The target was the cyclophilin TM1367-like domain-containing protein of a Gammaproteobacteria bacterium.

Target sequence: MKTLILKIGPISLVAELLDTPTAKEILKHVPFTSSVNTWGDEVYFDTPINVSKETNAKDIVEAGELAFWVEGSCIAIGFGPTPISQGNEIRLAAKTNIWGQSLTDVKLLSKAKDGDPVSVEIYDDSVHSD

Starting nanobody, numbered sequentially along the chain: QVQLQESGGGLVQAGGSLRLSCAASGRTFSDYNMGWFRQAPGKEREFVAAIKRRNGNTKYVDSVKGRFTISRDNSKNTVYLEMNSLKPEDTAVYYCGAALKLIFLFVEGDPDAYWGQGTQVTVSS

Backbone model:
């Protein structure tokens, strides 16, 4: 199973990829850089990735799910309510492809700010063992 | 604020072509992400195409890929939608949208999204 590290401003998320078309396409374009956009308790950033919307795309996500906003070609990560959420749900602006799961607590993303640098890289577990 | 006015709609036979234009006024056009959306009678508004401000990257809904082309001319404050190989299913009112962040176009009633009044496209079989 491939894992990525998403460096988002002051935060690093270790991400586990699901077996989906979106995850495979993301992996083909790694490494790449971007910059943070915020929208309520959501961080999203531009990517060079183009994919089609998957039949199981959803707009209400669970904390830790890594989403892809097809119309914006953005990775999107909700960590709490957005401006259109009801209650504590994490509601994104569109149905999104879920492509991965964060192994790192996504609530840390509250520290990221618009314009912060982003990098998406292969996480080499061999560097961190022993 | 920005004001938007679409033009170029009309009646066309299936297989035909139309070019929609959206003229922008008010604020600096080059700062905006631009998009085309459409709404057929009895249906929800549907994303058609977008062109991003920063890198000019384009995105299309799958049903129009290869047939429609979005472009922009910042010197004329205008965004275009070239529609080829038109089908009856393309019949709709086409709306031009502008926003500093593209996400605002996807939120109904967002105060930071600006919309034109729409132009009717009718494709007869």
């Amino acid at each position: 199973m491939k894992t990525l590290i998403l460096k988002i401003g002051p935060i690093s998320l270790v991400a586990e990829l699901l077996d989906t078309p979106t995850a495979k396409e993301i992996l083909k374009h790694v490494p790449f850089t971007s910059s943070v956009n915020t929208w309520g308790d959501e961080v999203y950033f531009d990517t060079p990735i183009n994919v089609s919307k998957e039949t199981n795309a959803k707009d209400i996500v669970e904390a830790g799910e890594l989403a892809f906003w097809v119309e914006g070609s953005c990775i999107a990560i909700g960590f709490g309510p957005t401006p259109i959420s009801q209650g504590n749900e994490i509601r994104l602006a569109a149905k999104t492809n879920i492509w991965g799961q964060s192994l790192t607590d996504v609530k840390l993303l509250s520290k990221a700010k618009d314009g912060d640098p982003v990098s998406v890289e292969i996480y080499d577990d061999s560097v961190h063992s022993d | 604020q920005v004001q938007l006015q679409e033009s170029g709609g009309g009646l066309v036979q299936a297989g035909g072509s139309l070019r929609l234009s959206c003229a922008a006024s008010g604020r600096t056009f080059s700062d905006y992400n631009m998009g085309w959306f459409r709404q057929a009678p009895g249906k929800e508004r549907e994303f058609v195409a977008a062109i991003k401000r920063r890198n000019g990257n384009t995105k299309y809904v799958d049903s129009v890929k290869g047939r429609f082309t979005i472009s922009r001319d910042n010197s004329k404050n205008t965004v275009y939608l070239e529609m080829n190989s038109l089908k009856p299913e393309d019949t709709a009112v086409y709306y031009c949208g502008a926003a500093l962040k593209l996400i605002f176009l996807f939120v109904e009633g967002d105060p930071d999204a600006y919309w034109g009044q729409g132009t009717q496209v009718t494709v007869s079989s």

All structures and binding effects described here were predicted by computation, and none was measured in a laboratory.

The first mutant, L102Y, came out far behind the starting design in the prediction. In that design, which served as the reference, L102 of the binder's CDR3 loop lay against the target's W69. With tyrosine, the complex could not be modelled reliably. A larger, rigid ring ending in a hydroxyl may have been hard to accommodate where leucine had rested.

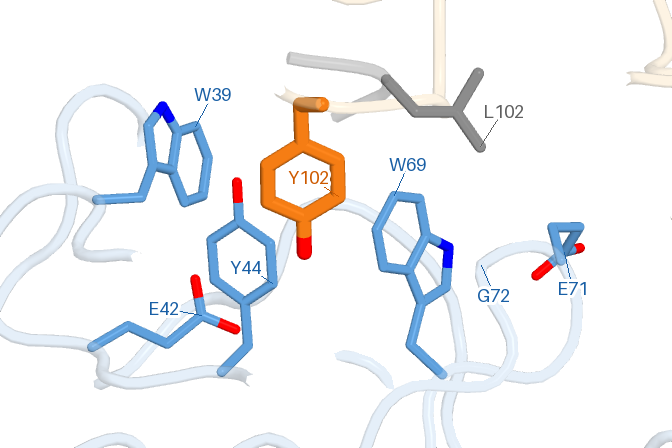
L102Y laid onto the earlier design's pose near target W69, Y44 and E71, with the old side chain gray, the new one orange and target residues blue. Dashes in these pictures mark polar contacts in a single prediction; only those that persist from model to model count as bonds in the text.

For K101I, next door in CDR3, the predicted effect was strongly negative. The lysine had formed a salt bridge with the target's D114 and a hydrogen bond to the backbone of its T38. An isoleucine side chain can do neither, which probably explains why the mutant had no dependable binding pose.

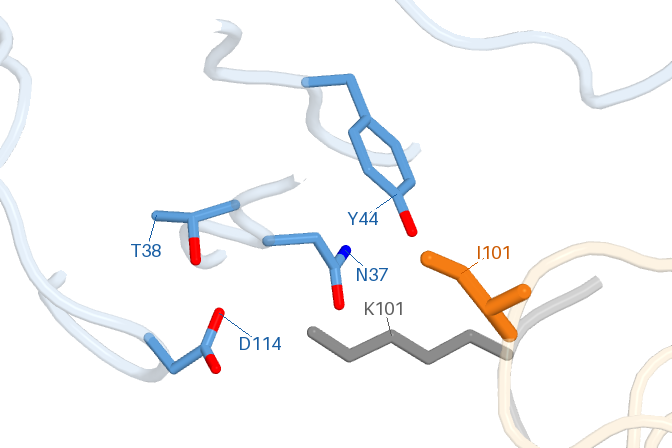
K101I laid onto the earlier design's pose, with target N37, T38, Y44 and D114.

V107I, also in CDR3, came out behind in the prediction. Valine and isoleucine both rested against the target's W39, so no lost contact accounted for the result. The extra methylene may simply have fitted less well beside the indole ring.

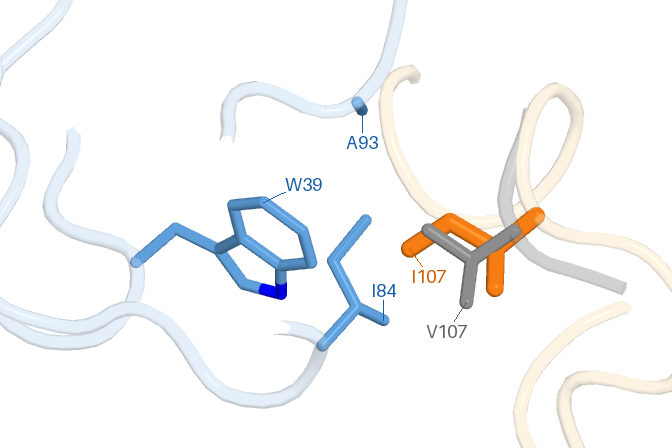
V107I with target W39, I84 and A93.

The CDR1 substitution N33H had a positive predicted effect, and this mutant became the reference. Neither asparagine nor histidine touched the target consistently, so the contacts left the gain unexplained. An indirect influence on the shape of the binding loops was one possibility.

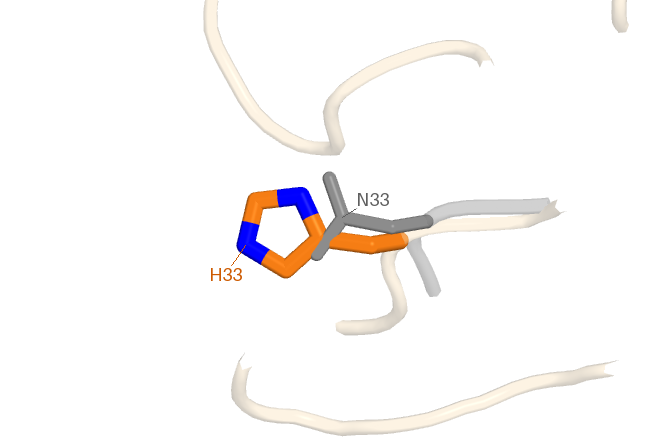
N33H, with no target residue close enough to be drawn.

L100R, made on the new reference, came out about level in the prediction and was not kept. This CDR3 position had no lasting contact with the target as either leucine or arginine. That was probably why it tolerated an exchange as drastic as a hydrophobic side chain for a charged one.

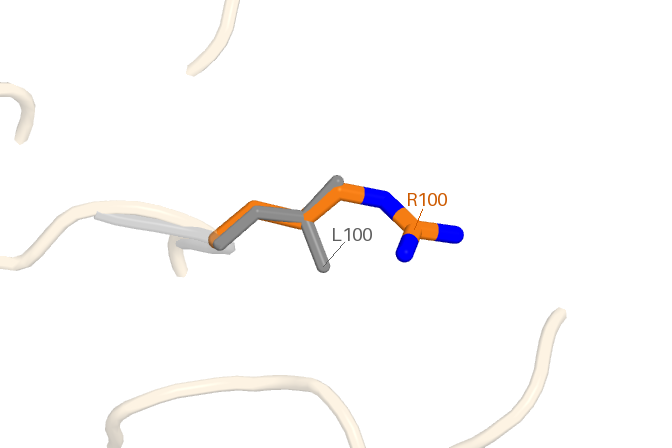
L100R, with no target residue near enough to show.

With K101M, the mutant fell far behind the reference in the prediction. Methionine resembles lysine in being long and flexible, but lacks the ammonium group that had engaged the target's D114 and T38. Its binding pose was uncertain, which suggested that a similar shape was not enough.

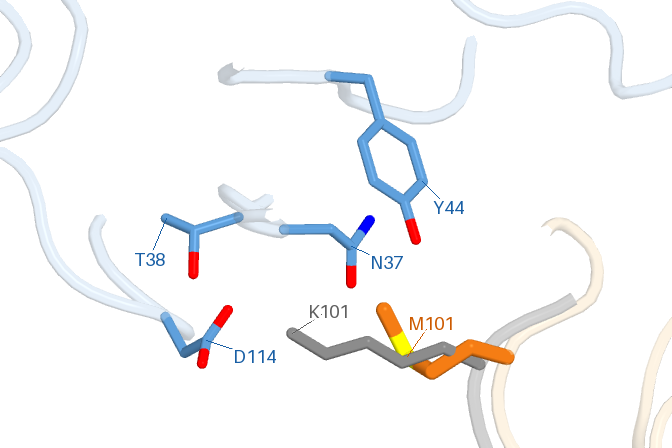
K101M with target N37, T38, Y44 and D114.

The predicted effect of K101H was strongly negative, and again no reliable complex emerged. Histidine can donate a hydrogen bond, but it is shorter than lysine and mostly uncharged at neutral pH. Taken with the isoleucine and methionine mutants, it suggested that the target's D114 and T38 called for a positive charge at the end of a long side chain.

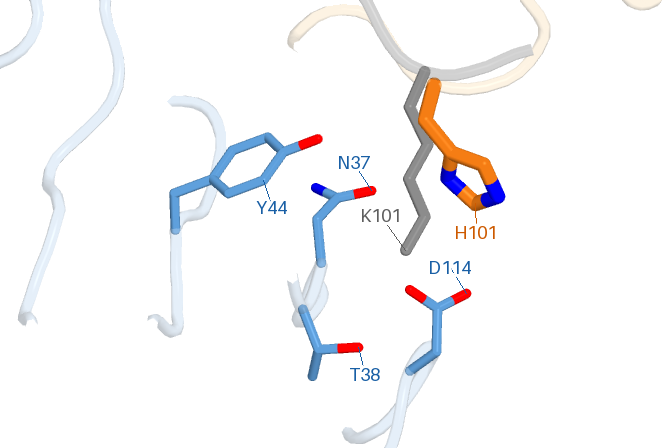
K101H with target N37, T38, Y44 and D114.

L102S came out behind by a wide margin in the prediction. Serine is small and polar, and offers little of the nonpolar surface that leucine had placed against the target's W69. The mutant could not be positioned on the target with any certainty. Since tyrosine had fared similarly, the site appeared to favor an aliphatic side chain of moderate size.

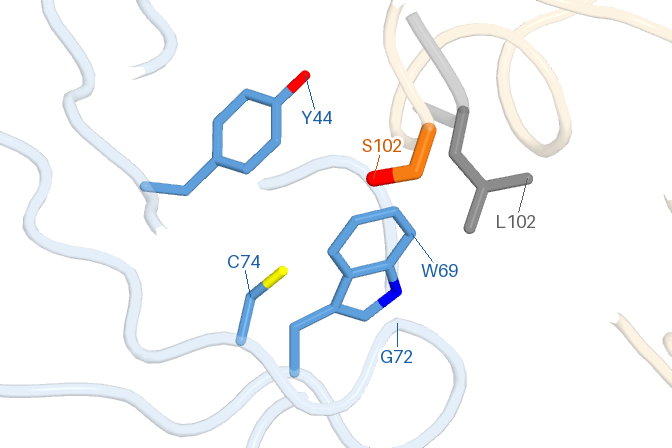
L102S with target Y44, W69, G72 and C74.

F106Y had a large negative effect in the prediction. The phenylalanine, in CDR3, had lain against the target's W69 and E71, whereas the tyrosine mutant gave no trustworthy pose. The two side chains differ only by a hydroxyl, so the tip of the ring may have had little room or little tolerance for a polar group.

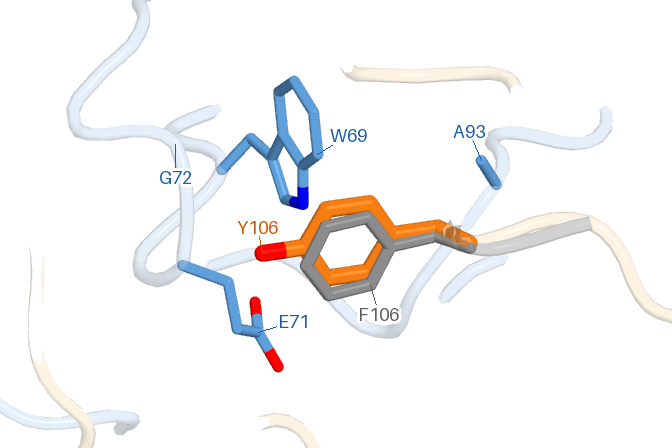
F106Y with target W69, E71, G72 and A93.

The mutant F104W came out behind the reference in the prediction. At this CDR3 position, phenylalanine only grazed the target's W39, and tryptophan did the same. The larger ring system gained no new contact, although the contacts did not show why it was a disadvantage.

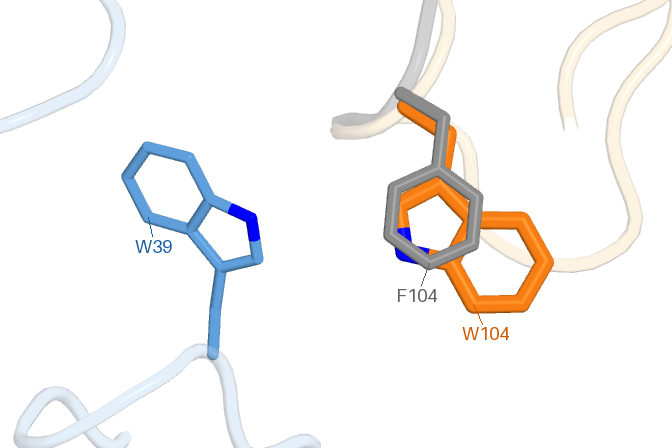
F104W with target W39.

For F106I, the predicted effect was strongly negative, and the arrangement of the complex was left in doubt. Isoleucine is hydrophobic, but it is smaller than phenylalanine and branches close to the backbone. It probably could not reproduce the broad, flat surface that the ring had presented to the target's W69 and E71.

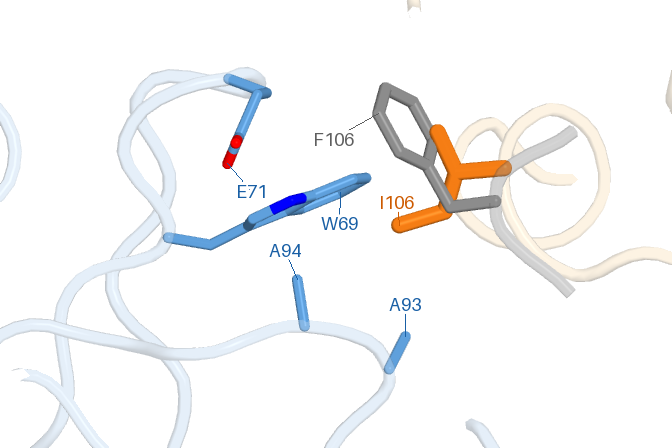
F106I with target W69, E71, A93 and A94.

F106L landed far behind in the prediction, also without a dependable pose. Leucine branches at the same carbon as phenylalanine, so isoleucine's early branch was unlikely to have been the whole problem. The contact with the target's W69 and E71 seemed to rely on the unmodified phenyl ring itself.

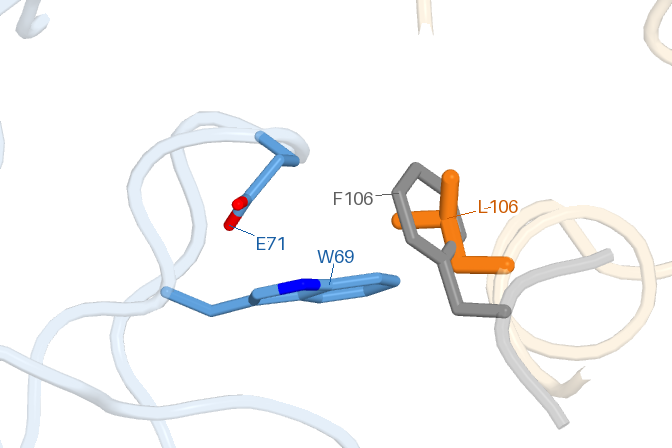
F106L with target W69 and E71.

The predicted effect of I103Y in CDR3 was large and negative. Isoleucine had nestled among the target's W39, Y44, W69 and A93. Tyrosine kept these neighbors, reached the target's E42, and formed hydrogen bonds to E42 and the backbone of A93. The added contacts thus brought no advantage. A plausible reading was that this largely aromatic pocket fitted a compact side chain, and that the new bonds did not repay the cost of crowding it and stripping water from polar groups.

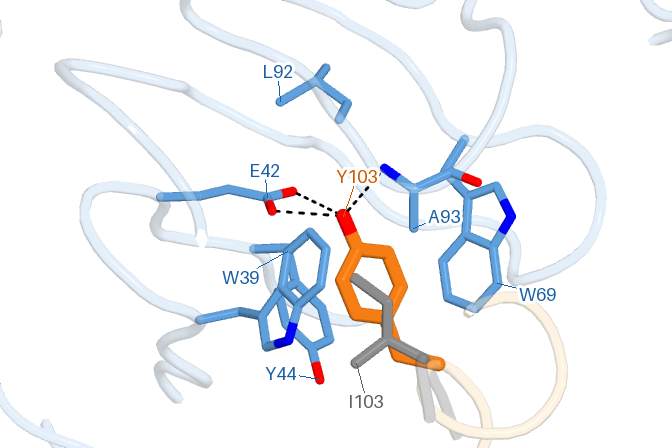
I103Y with target W39, E42, Y44, W69, L92 and A93.

K59N, in CDR2, came out ahead in the prediction and became the reference, with H33 retained. In the previous reference, the lysine had lain along the target's V70 and E71 and formed hydrogen bonds to its N50 and the backbone of V70. Asparagine exchanged these contacts for a hydrogen bond to the backbone of E71. A short amide loses less freedom on binding than a flexible lysine, which may have outweighed the smaller contact area.

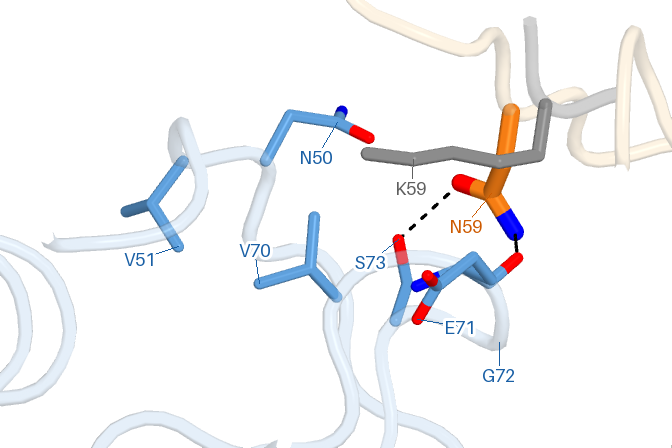
K59N with target N50, V51, V70, E71, G72 and S73.

Against this reference, L102I had a negative predicted effect. Isoleucine still met the target's W69, but elsewhere the binder's K52 lost its close packing with the target's D46. Moving the branch toward the backbone may have shifted the fit enough to be felt in CDR2. The penalty was milder than with tyrosine or serine, consistent with a preference for a medium aliphatic side chain, and for leucine's shape in particular.

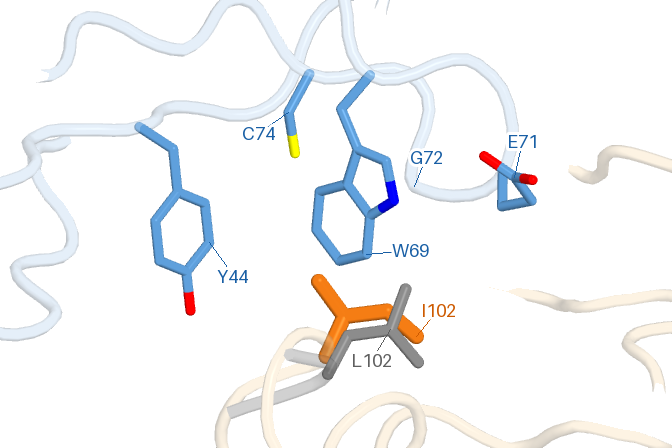
L102I with target Y44, W69, E71, G72 and C74.

F106Y, now combined with H33 and N59, came out far behind in the prediction. This time the contacts could be read: tyrosine lay against the target's W69 and E71, as phenylalanine had, and added a hydrogen bond to the backbone of E71. The contacts did not explain the loss, but the bond may have been too little compensation for fitting a hydroxyl into the site.

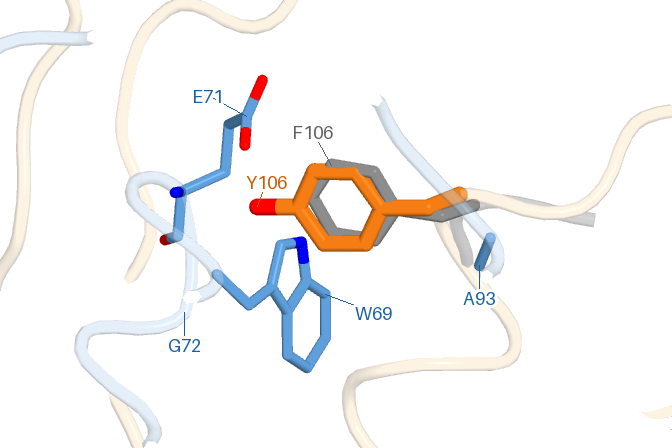
F106Y with target W69, E71, G72 and A93.

On the same reference, I103Y had a strongly negative predicted effect. Tyrosine again occupied the pocket and formed hydrogen bonds to the target's E42 and the backbone of A93. Meanwhile, the binder's K52 lost its packing against the target's D46, and its K101 lost the hydrogen bond to the backbone of T38. These losses supported the idea that an oversized residue in the pocket disturbed the surrounding interface.

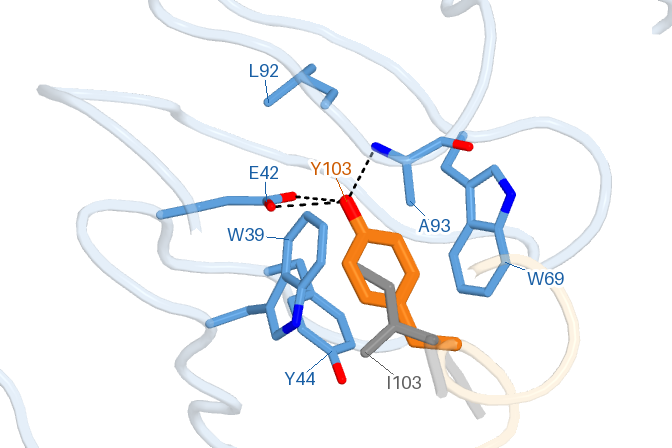
I103Y with target W39, E42, Y44, W69, L92 and A93.

The best design overall carried N33H and K59N, and it came out far ahead of the starting nanobody in the prediction, with a confidently modelled interface.

Final sequence: QVQLQESGGGLVQAGGSLRLSCAASGRTFSDYHMGWFRQAPGKEREFVAAIKRRNGNTNYVDSVKGRFTISRDNSKNTVYLEMNSLKPEDTAVYYCGAALKLIFLFVEGDPDAYWGQGTQVTVSS

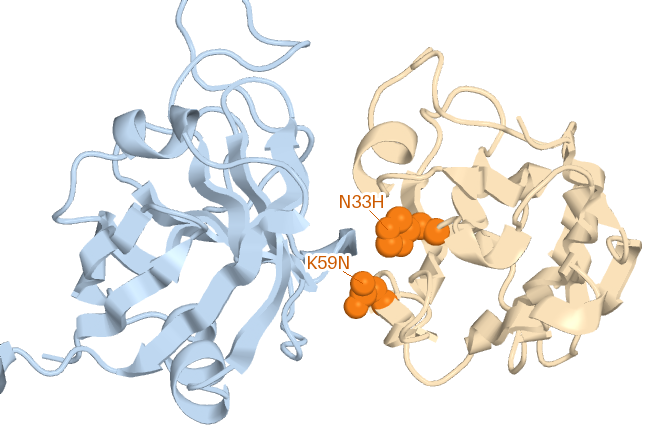
The whole final complex, with the target pale blue, the binder pale orange and the side chains that differ from the start as orange spheres.

The predictions favored a closely fitted hydrophobic CDR3 over the target's aromatic residues. The binder's L102 and an unmodified F106 ring covered W69, while a compact I103 sat among W39, Y44, W69 and A93. Its F104 and V107 met W39, with V107 also reaching I84, and both were preferred to the larger residues tried.

Around this core, the predictions favored the long, positively charged K101 for the target's D114 and T38, a short amide at binder position 59 for the backbone of E71, and histidine at position 33, away from direct contact. The binder's K52 paired with the target's D46 and the backbone of G72, while framework residues F47 and D62 met E71 and S52, respectively, though none of these was varied. The changes to avoid, by the same predictions, were removing the charge at 101, enlarging or reshaping the hydrophobic core residues, and introducing hydroxyls at 102, 103 or 106, even where they formed new hydrogen bonds.